The nanobody in this study covers a mostly helical surface of a toxin-antitoxin system antitoxin component from Bacillota, where nonpolar side chains lie among charged ones. Every structure and outcome here comes from prediction rather than measurement.

Target sequence: MSFPNRDAQILAHILEYCNRVEKTLSRFGRNFDIFLEDQDYMDSVSMNLLQIGELAGKFSDAYVQETKPQMDWRAIKNMRNMFAHDYGSMDKDRIWQTATEDIPALKAYCERALTEDF

Starting nanobody: QVQLVESGGGLVQAGGSLRLSCAASGYTDSLYEIGWYRQAPGKERELVAGINLRGGSTYYADSVKGRFTISRDNAKNTVYLQMNSLKPEDTAVYYCAAKTGPFLGYSYWGQGTQVTVSS

This is the structural model for those sequences.
Amino acid sequence: MSFPNRDAQILAHILEYCNRVEKTLSRFGRNFDIFLEDQDYMDSVSMNLLQIGELAGKFSDAYVQETKPQMDWRAIKNMRNMFAHDYGSMDKDRIWQTATEDIPALKAYCERALTEDF
Amino acid sequence: QVQLVESGGGLVQAGGSLRLSCAASGYTDSLYEIGWYRQAPGKERELVAGINLRGGSTYYADSVKGRFTISRDNAKNTVYLQMNSLKPEDTAVYYCAAKTGPFLGYSYWGQGTQVTVSS
């Protein structure tokens, strides 16, 4: 175990935002039609995903290379493209799928890495 | 389980073209993205092109953009890499790889197919 303390701090912040996504889903209801009808719901999920993407770009090169078999940090960093460069209803579908289907895997990874790798 | 089988590699002169195929079988409904990686001797594997199987969006590395085209045939569960204007620097083993989620690493790999571009 030799990851820099800074990479562990980045993981901890990503985990915090993953937990906020889950809390938002629980608070508003895990239902896509409710999500589409409520701008506050969409904004909260979107903001948390954007923060995760920003943080994923801050890992050391060594950490990214060592963890490449488990996680695609480039894809996580680039998910902001759903908000800035994707224009249309497909962005909302992708935001929802990311929050409900992909964030759980990221959360699980962060929990294991913080317990076992640092 | 998912199996990936590449074909179409070979020897070609600079400026020439090749078309690689990646046939997927097994639980292919679980696949999120298929990509083509290459590895030249002494170098790390690099992703050169990818295609999202849900929305059809594509990615290209800068070194191949404009020369390589990735496409799919959903009816045959096959992804193609059309490689045009080949250069000696494109010489590598080309691997088809797949992942089951946008944040996960590529966990399924083919055996690789050699592409050799002579000057």

Residues are numbered sequentially along each chain, not by an antibody scheme. Mutations are always in the binder, and each trial is compared with the parent, the best design up to that point.

Trial 1 combines Tyr59Arg in CDR2 with Lys99Ser in CDR3. Tyr59 grazes target Arg74, and Lys99 forms a salt bridge with target Asp72. With these mutations, the binder's predicted hold on the target loosens. No reliable pose emerges. Losing the bridge and bringing two arginines together could each contribute.

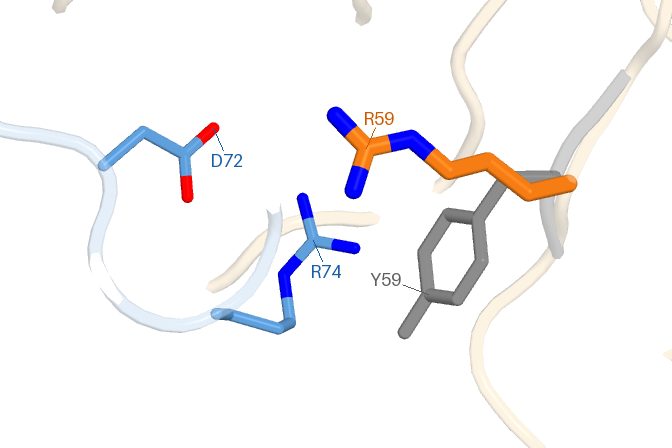
Tyr59Arg overlaid on the parent's pose near target Asp72 and Arg74, with the old side chain gray, the new one orange and target residues blue. Each close-up shows one of several predicted models, with close polar atoms joined by dashes; a bond that most other predictions lack is treated as absent in the text.

Trial 2 makes Lys99His and Phe103Arg in CDR3. Lys99 pairs with target Asp72, while Phe103 makes a backbone hydrogen bond to that residue and rests its ring against target Ile76, Met79, Thr98, Asp102 and Leu106. Under this variant, interaction is predicted to be disfavoured, and the binder cannot be placed with confidence. Mostly neutral histidine is probably a poor substitute for lysine, and arginine brings charge into a largely nonpolar pocket.

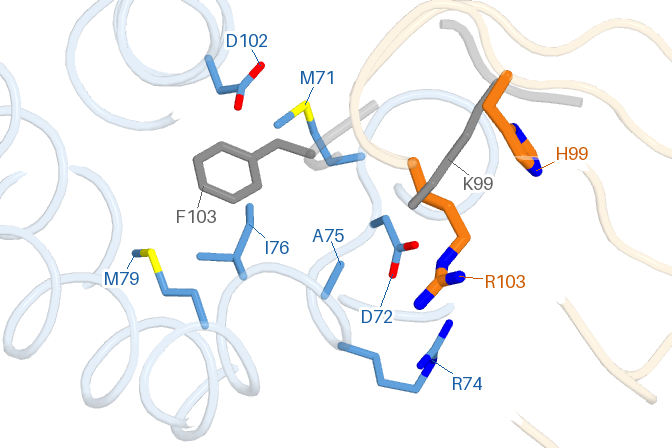
Lys99His and Phe103Arg overlaid on the parent's pose, with target Asp72, Ile76, Met79 and Asp102.

Trial 3 introduces Asp29Phe in CDR1 and Leu104Glu in CDR3. Asp29 has no steady contact, and Leu104 brushes target Gln70, Met71, Asp72 and Ala105. Where these mutations are made, computed affinity slips. The pose is uncertain, but a glutamate beside target Asp72 is a plausible liability.

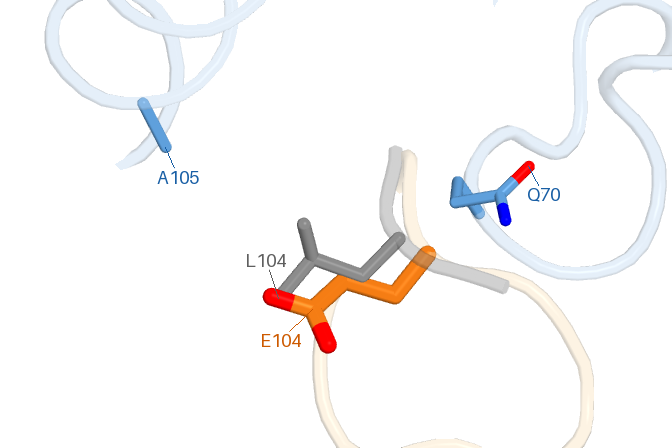
Leu104Glu with target Gln70 and Ala105.

Trial 4 makes Asn52Asp in CDR2 and Gly101Asn in CDR3, where neither original residue touches the target consistently. With both in place, the binder is predicted to outperform the parent, and both are carried forward. Asn101 hydrogen-bonds to the backbone of target Asp102 and lies against it and target Ala105, while Asp52 still has no steady partner. Binder Arg54 adds a salt bridge to target Asp102, and Leu104 settles against target Ala105. Asn101 may help anchor the loop, though the pair shares the credit.

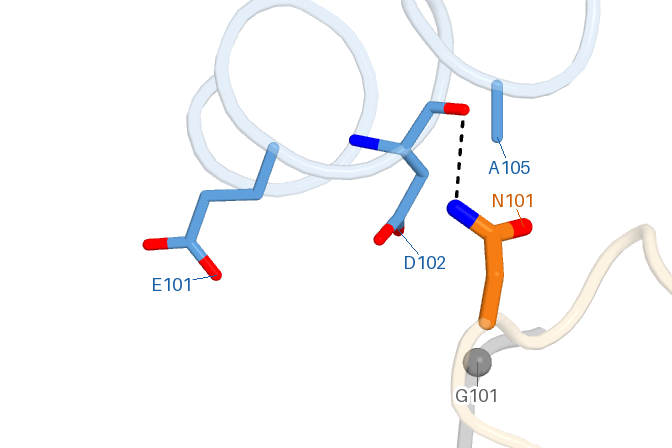
Gly101Asn with target Glu101, Asp102 and Ala105.

Trial 5 enlarges neighbouring residues with Phe103Trp and Leu104Phe. Phe103 occupies its pocket, now also touching target Ile103, and Leu104 rests on target Met71 and Ala105. With these mutations, the modelled hold loosens sharply. No dependable pose is found, perhaps because there is too little room for the added bulk.

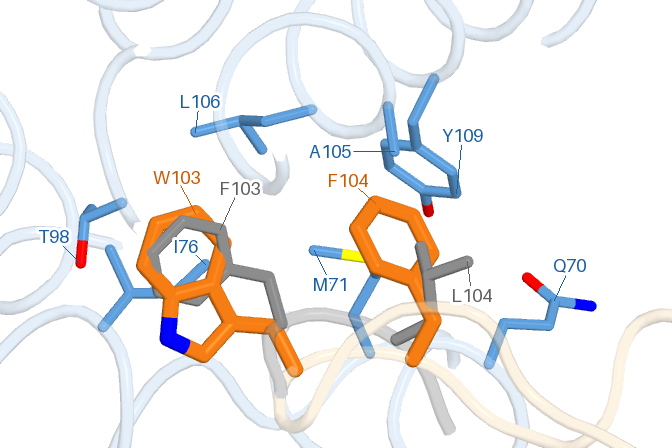
Phe103Trp and Leu104Phe with target Met71, Ile76, Ala105 and Leu106.

Trial 6 makes Phe103Tyr alone, adding a hydroxyl to the ring that sits among target Ile76, Met79, Ile103 and Leu106. Under this variant, interaction is expected to be strongly disfavoured. The binder has no convincing placement. One added oxygen is enough, which suggests a snug pocket with no partner for a buried hydroxyl.

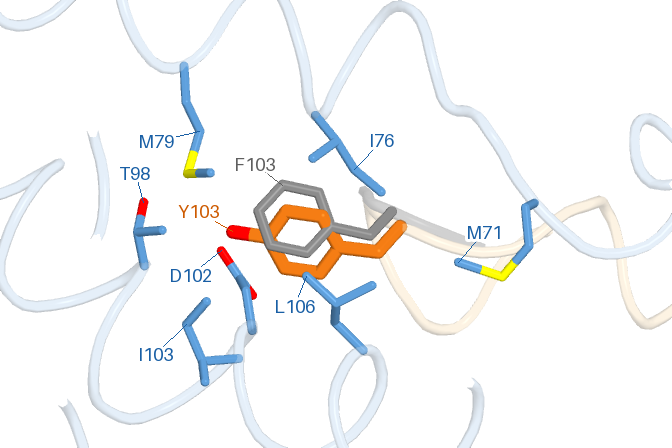
Phe103Tyr overlaid on the parent's pose, with target Ile76, Met79, Ile103 and Leu106.

Trial 7 pairs Leu104Asn with Tyr106Phe in CDR3. Leu104 contacts target Met71 and Ala105, while Tyr106 only skims target Pro69. Where these mutations are made, predicted affinity falls steeply, and the pose is unresolved. Losing leucine's nonpolar contact is a likely cause, although the missing tyrosine hydroxyl may also matter.

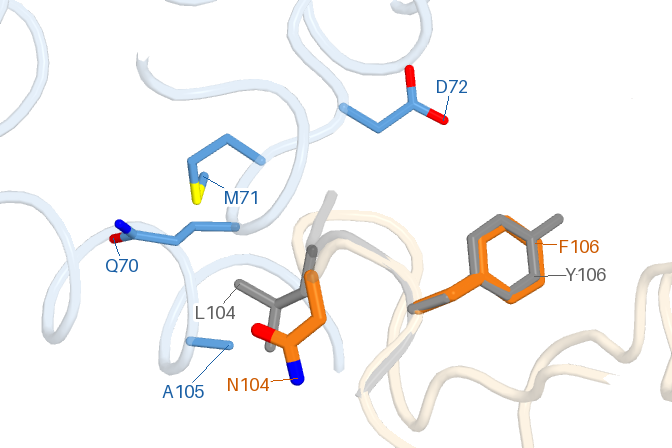
Leu104Asn and Tyr106Phe overlaid on the parent's pose, with target Gln70, Met71 and Ala105.

Trial 8 combines Leu104Glu with Gly105Ala in CDR3. Leu104 lies against target Met71 and Ala105, and Gly105 shares a backbone hydrogen bond with target Gln70. With both in place, the binder is predicted to underperform the parent. Binder Ala105 keeps that bond and leans on Gln70, but Glu104 makes only glancing contact. CDR2 gains contacts with target Arg94 and Gln97, while Asn101 loses its bond to the target backbone. The lost leucine packing probably outweighs the gains.

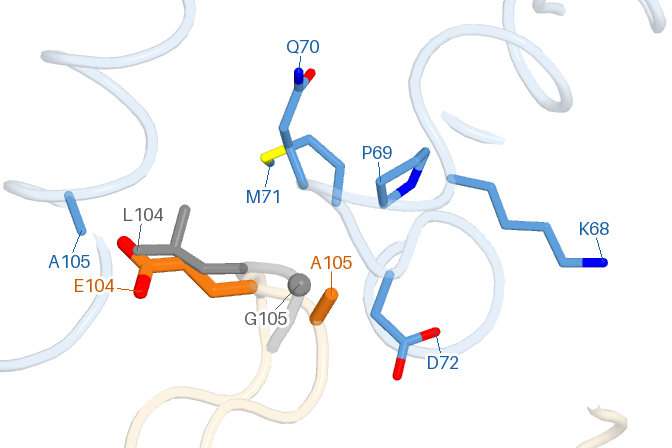
Leu104Glu and Gly105Ala with target Gln70, Met71, Asp72 and Ala105.

Trial 9 makes Pro102Lys and Phe103Met in CDR3. Pro102 rests on target Asp102, and Phe103 fills the adjoining pocket. With these mutations, the predicted hold is essentially unchanged, and the parent stays. Met103 keeps the backbone bond and much of the packing, but no longer reaches target Thr98 or Ile103. Lys102 hydrogen-bonds to Thr98. Flexible, nonpolar methionine may be an adequate stand-in, or the lysine may be offsetting a loss.

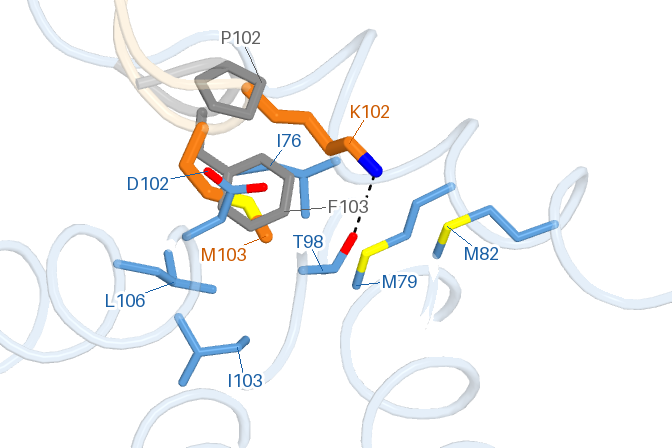
Pro102Lys and Phe103Met with target Ile76, Met79, Thr98 and Asp102.

Trial 10 tries Pro102Leu with Leu104Glu. The proline touches target Asp102, and the leucine touches target Met71 and Ala105. Under this variant, interaction is computed to be disfavoured. Leu102 extends to target Ala75 and Met79, and binder Tyr32 and Asp52 engage target Arg94. However, Glu104 only grazes target Gln70 and Asp72, and Asn101 again loses its bond to the target backbone. Glu104 is common to three weaker variants, making it the likelier cause.

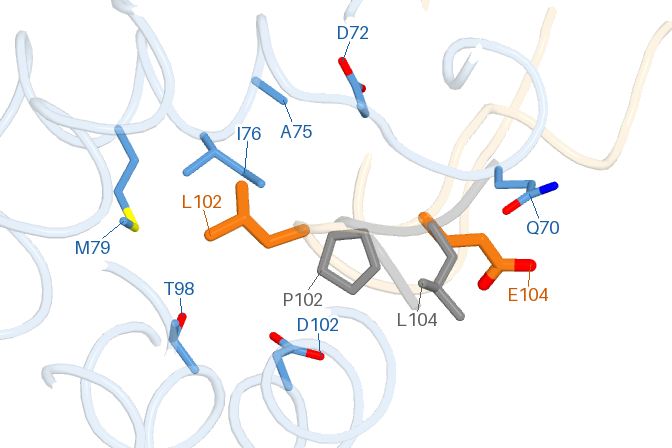
Pro102Leu and Leu104Glu with target Asp72, Ala75, Met79 and Asp102.

Trial 11 makes Gly105Ala alone, at the residue whose backbone bonds to target Gln70. Where this mutation is made, predicted affinity climbs, and the variant becomes the parent. The alanine keeps the bond and nestles against target Pro69, Gln70 and Met71, although Leu104 loses touch with target Ala105. The methyl group probably fills a small gap and may stiffen the loop. This also points to Leu104Glu as the problem in trial 8.

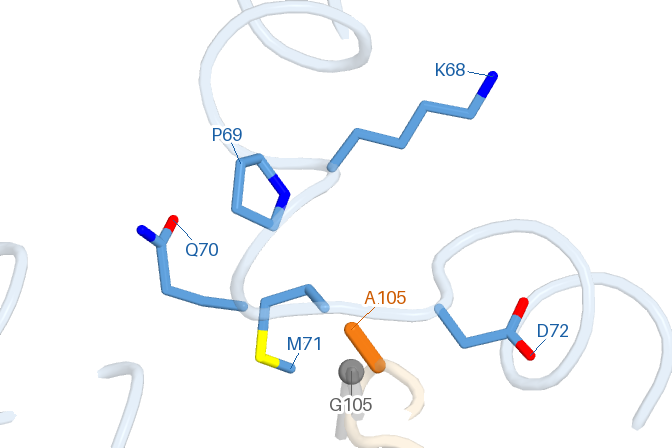
Gly105Ala with target Pro69, Gln70 and Met71.

Trial 12 combines Arg54His in CDR2 with Ala105Phe. Arg54 lies against target Gln97 and bridges to target Glu101 and Asp102, while binder Ala105 sits against target residues 69 to 71. With both in place, the binder is predicted to fall far short of the parent. No trustworthy pose remains. Histidine probably cannot sustain the salt bridges, and a ring may not fit where a methyl did.

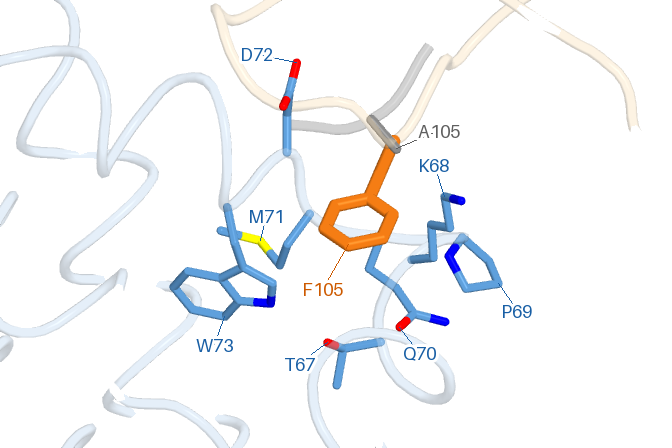
Ala105Phe overlaid on the parent's pose, with target Pro69, Gln70 and Met71.

Trial 13 makes Arg54Ala and Phe103Tyr, changing the partner of target Glu101 and Asp102 along with the pocket residue. With these mutations, the computed hold loosens greatly, and the placement is unreliable. Tyr103 was already very damaging alone, so this says little about Arg54.

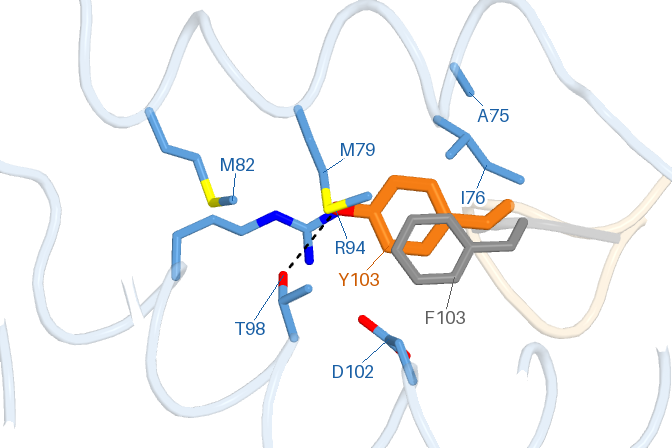
Phe103Tyr with target Ile76, Met79, Thr98 and Asp102.

Trial 14 introduces Tyr32Lys in CDR1 and Pro102Arg. Tyr32 has no steady contact, and Pro102 rests on target Asp102. Under this variant, interaction is predicted to be strongly favoured, and both mutations are kept. Lys32 forms salt bridges with target Glu101 and Asp102. Arg102 also bridges to Asp102, adds a backbone hydrogen bond with it, and hydrogen-bonds to target Gln97. Binder Arg54 gives up its bridges to these acids. Two positive side chains at this acidic patch probably explain the gain, though neither is tested alone.

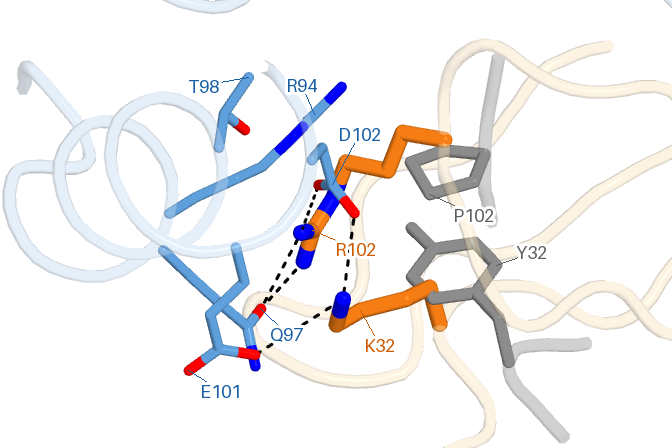
Tyr32Lys and Pro102Arg with target Gln97, Glu101 and Asp102.

Trial 15 makes Tyr59Asp, replacing a ring that now lies against target Arg74. Where this mutation is made, expected affinity is roughly preserved, and the parent stays. Asp59 forms a salt bridge with Arg74 and a hydrogen bond with target Asn78. These polar contacts may merely repay the lost ring packing and the cost of shedding water.

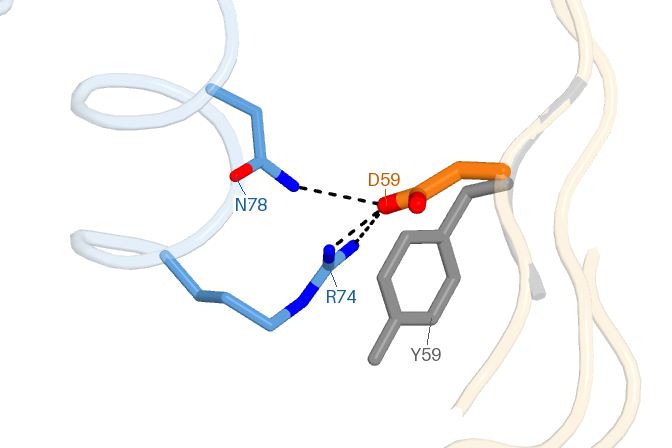
Tyr59Asp with target Arg74 and Asn78.

Trial 16 pairs Ser57Asp with Tyr59Asp in CDR2. Ser57 hydrogen-bonds to target Arg94, and Tyr59 contacts target Arg74. With both in place, the binder is predicted to underperform the parent. Each aspartate forms a salt bridge with its arginine, so the contacts do not explain the decline. Since Tyr59Asp alone was neutral, the cost probably comes with Asp57, perhaps through crowding of negative charges near binder Asp52 and Asp59.

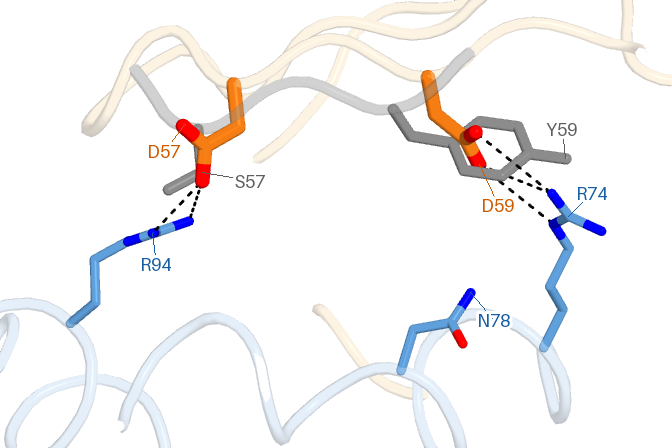
Ser57Asp and Tyr59Asp with target Arg74, Asn78 and Arg94.

Trial 17 makes Phe103Ile, replacing the ring that spans target Ile76, Met79, Thr98, Asp102, Ile103 and Leu106. With this mutation, the predicted hold loosens markedly. The isoleucine keeps the backbone bond and picks up target Ala105, but loses target Met79, Thr98 and Ile103. Binder Asn101 also loses its bond to the target backbone. A short, branched side chain apparently cannot fill the pocket, even though it is nonpolar.

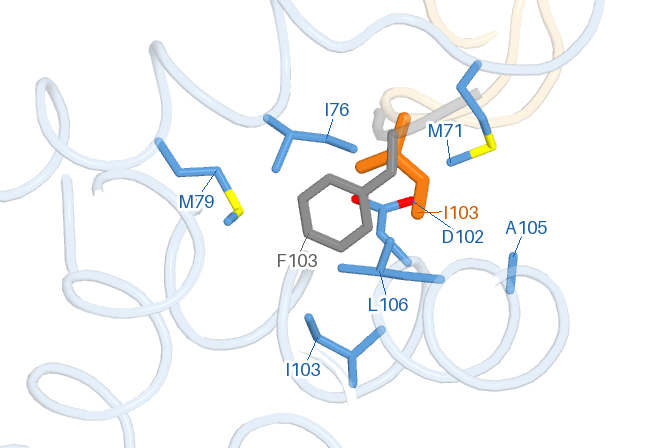
Phe103Ile with target Ile76, Met79, Ile103 and Leu106.

The best design is the one from trial 14, carrying Tyr32Lys, Asn52Asp, Gly101Asn, Pro102Arg and Gly105Ala. It has a confidently modelled interface and is predicted to bind far better than the starting nanobody.

Final nanobody: QVQLVESGGGLVQAGGSLRLSCAASGYTDSLKEIGWYRQAPGKERELVAGIDLRGGSTYYADSVKGRFTISRDNAKNTVYLQMNSLKPEDTAVYYCAAKTNRFLAYSYWGQGTQVTVSS

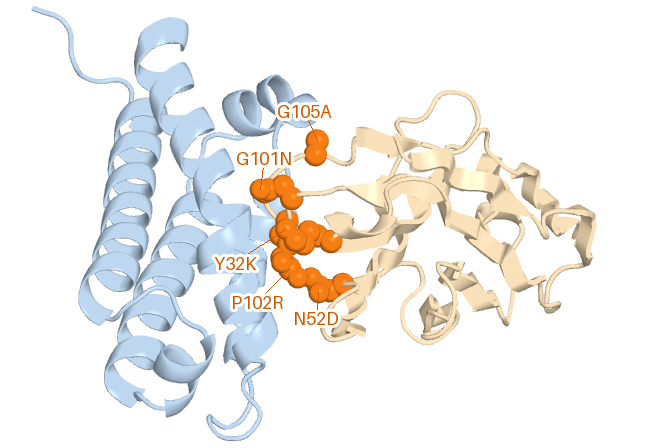
The final complex, with the target pale blue, the binder pale orange and side chains that differ from the start as orange spheres.

The predictions favour a binder anchored by Phe103 in the pocket lined by target Ile76, Met79, Ile103 and Leu106. Methionine is tolerated there alongside Lys102, but tyrosine and isoleucine fare badly, as do the variants carrying tryptophan or arginine. Next to this anchor, they favour nonpolar Leu104 against target Met71 and a small alanine at binder position 105, with backbone hydrogen bonds to target Gln70 and Asp72. Glutamate at binder position 104 and extra bulk along this stretch are best avoided.

Around that core, the predictions favour positive side chains at binder positions 32 and 102 facing target Glu101 and Asp102, with Asn101 bonded to the target backbone and Lys99 paired with target Asp72. Target Arg74 accepts either tyrosine or aspartate at binder position 59, while target Arg94 seems better served by binder Ser57 than by another acid. Added charge appears to pay at the target's acidic patch, whereas new salt bridges to these two arginines bring no predicted gain in binding.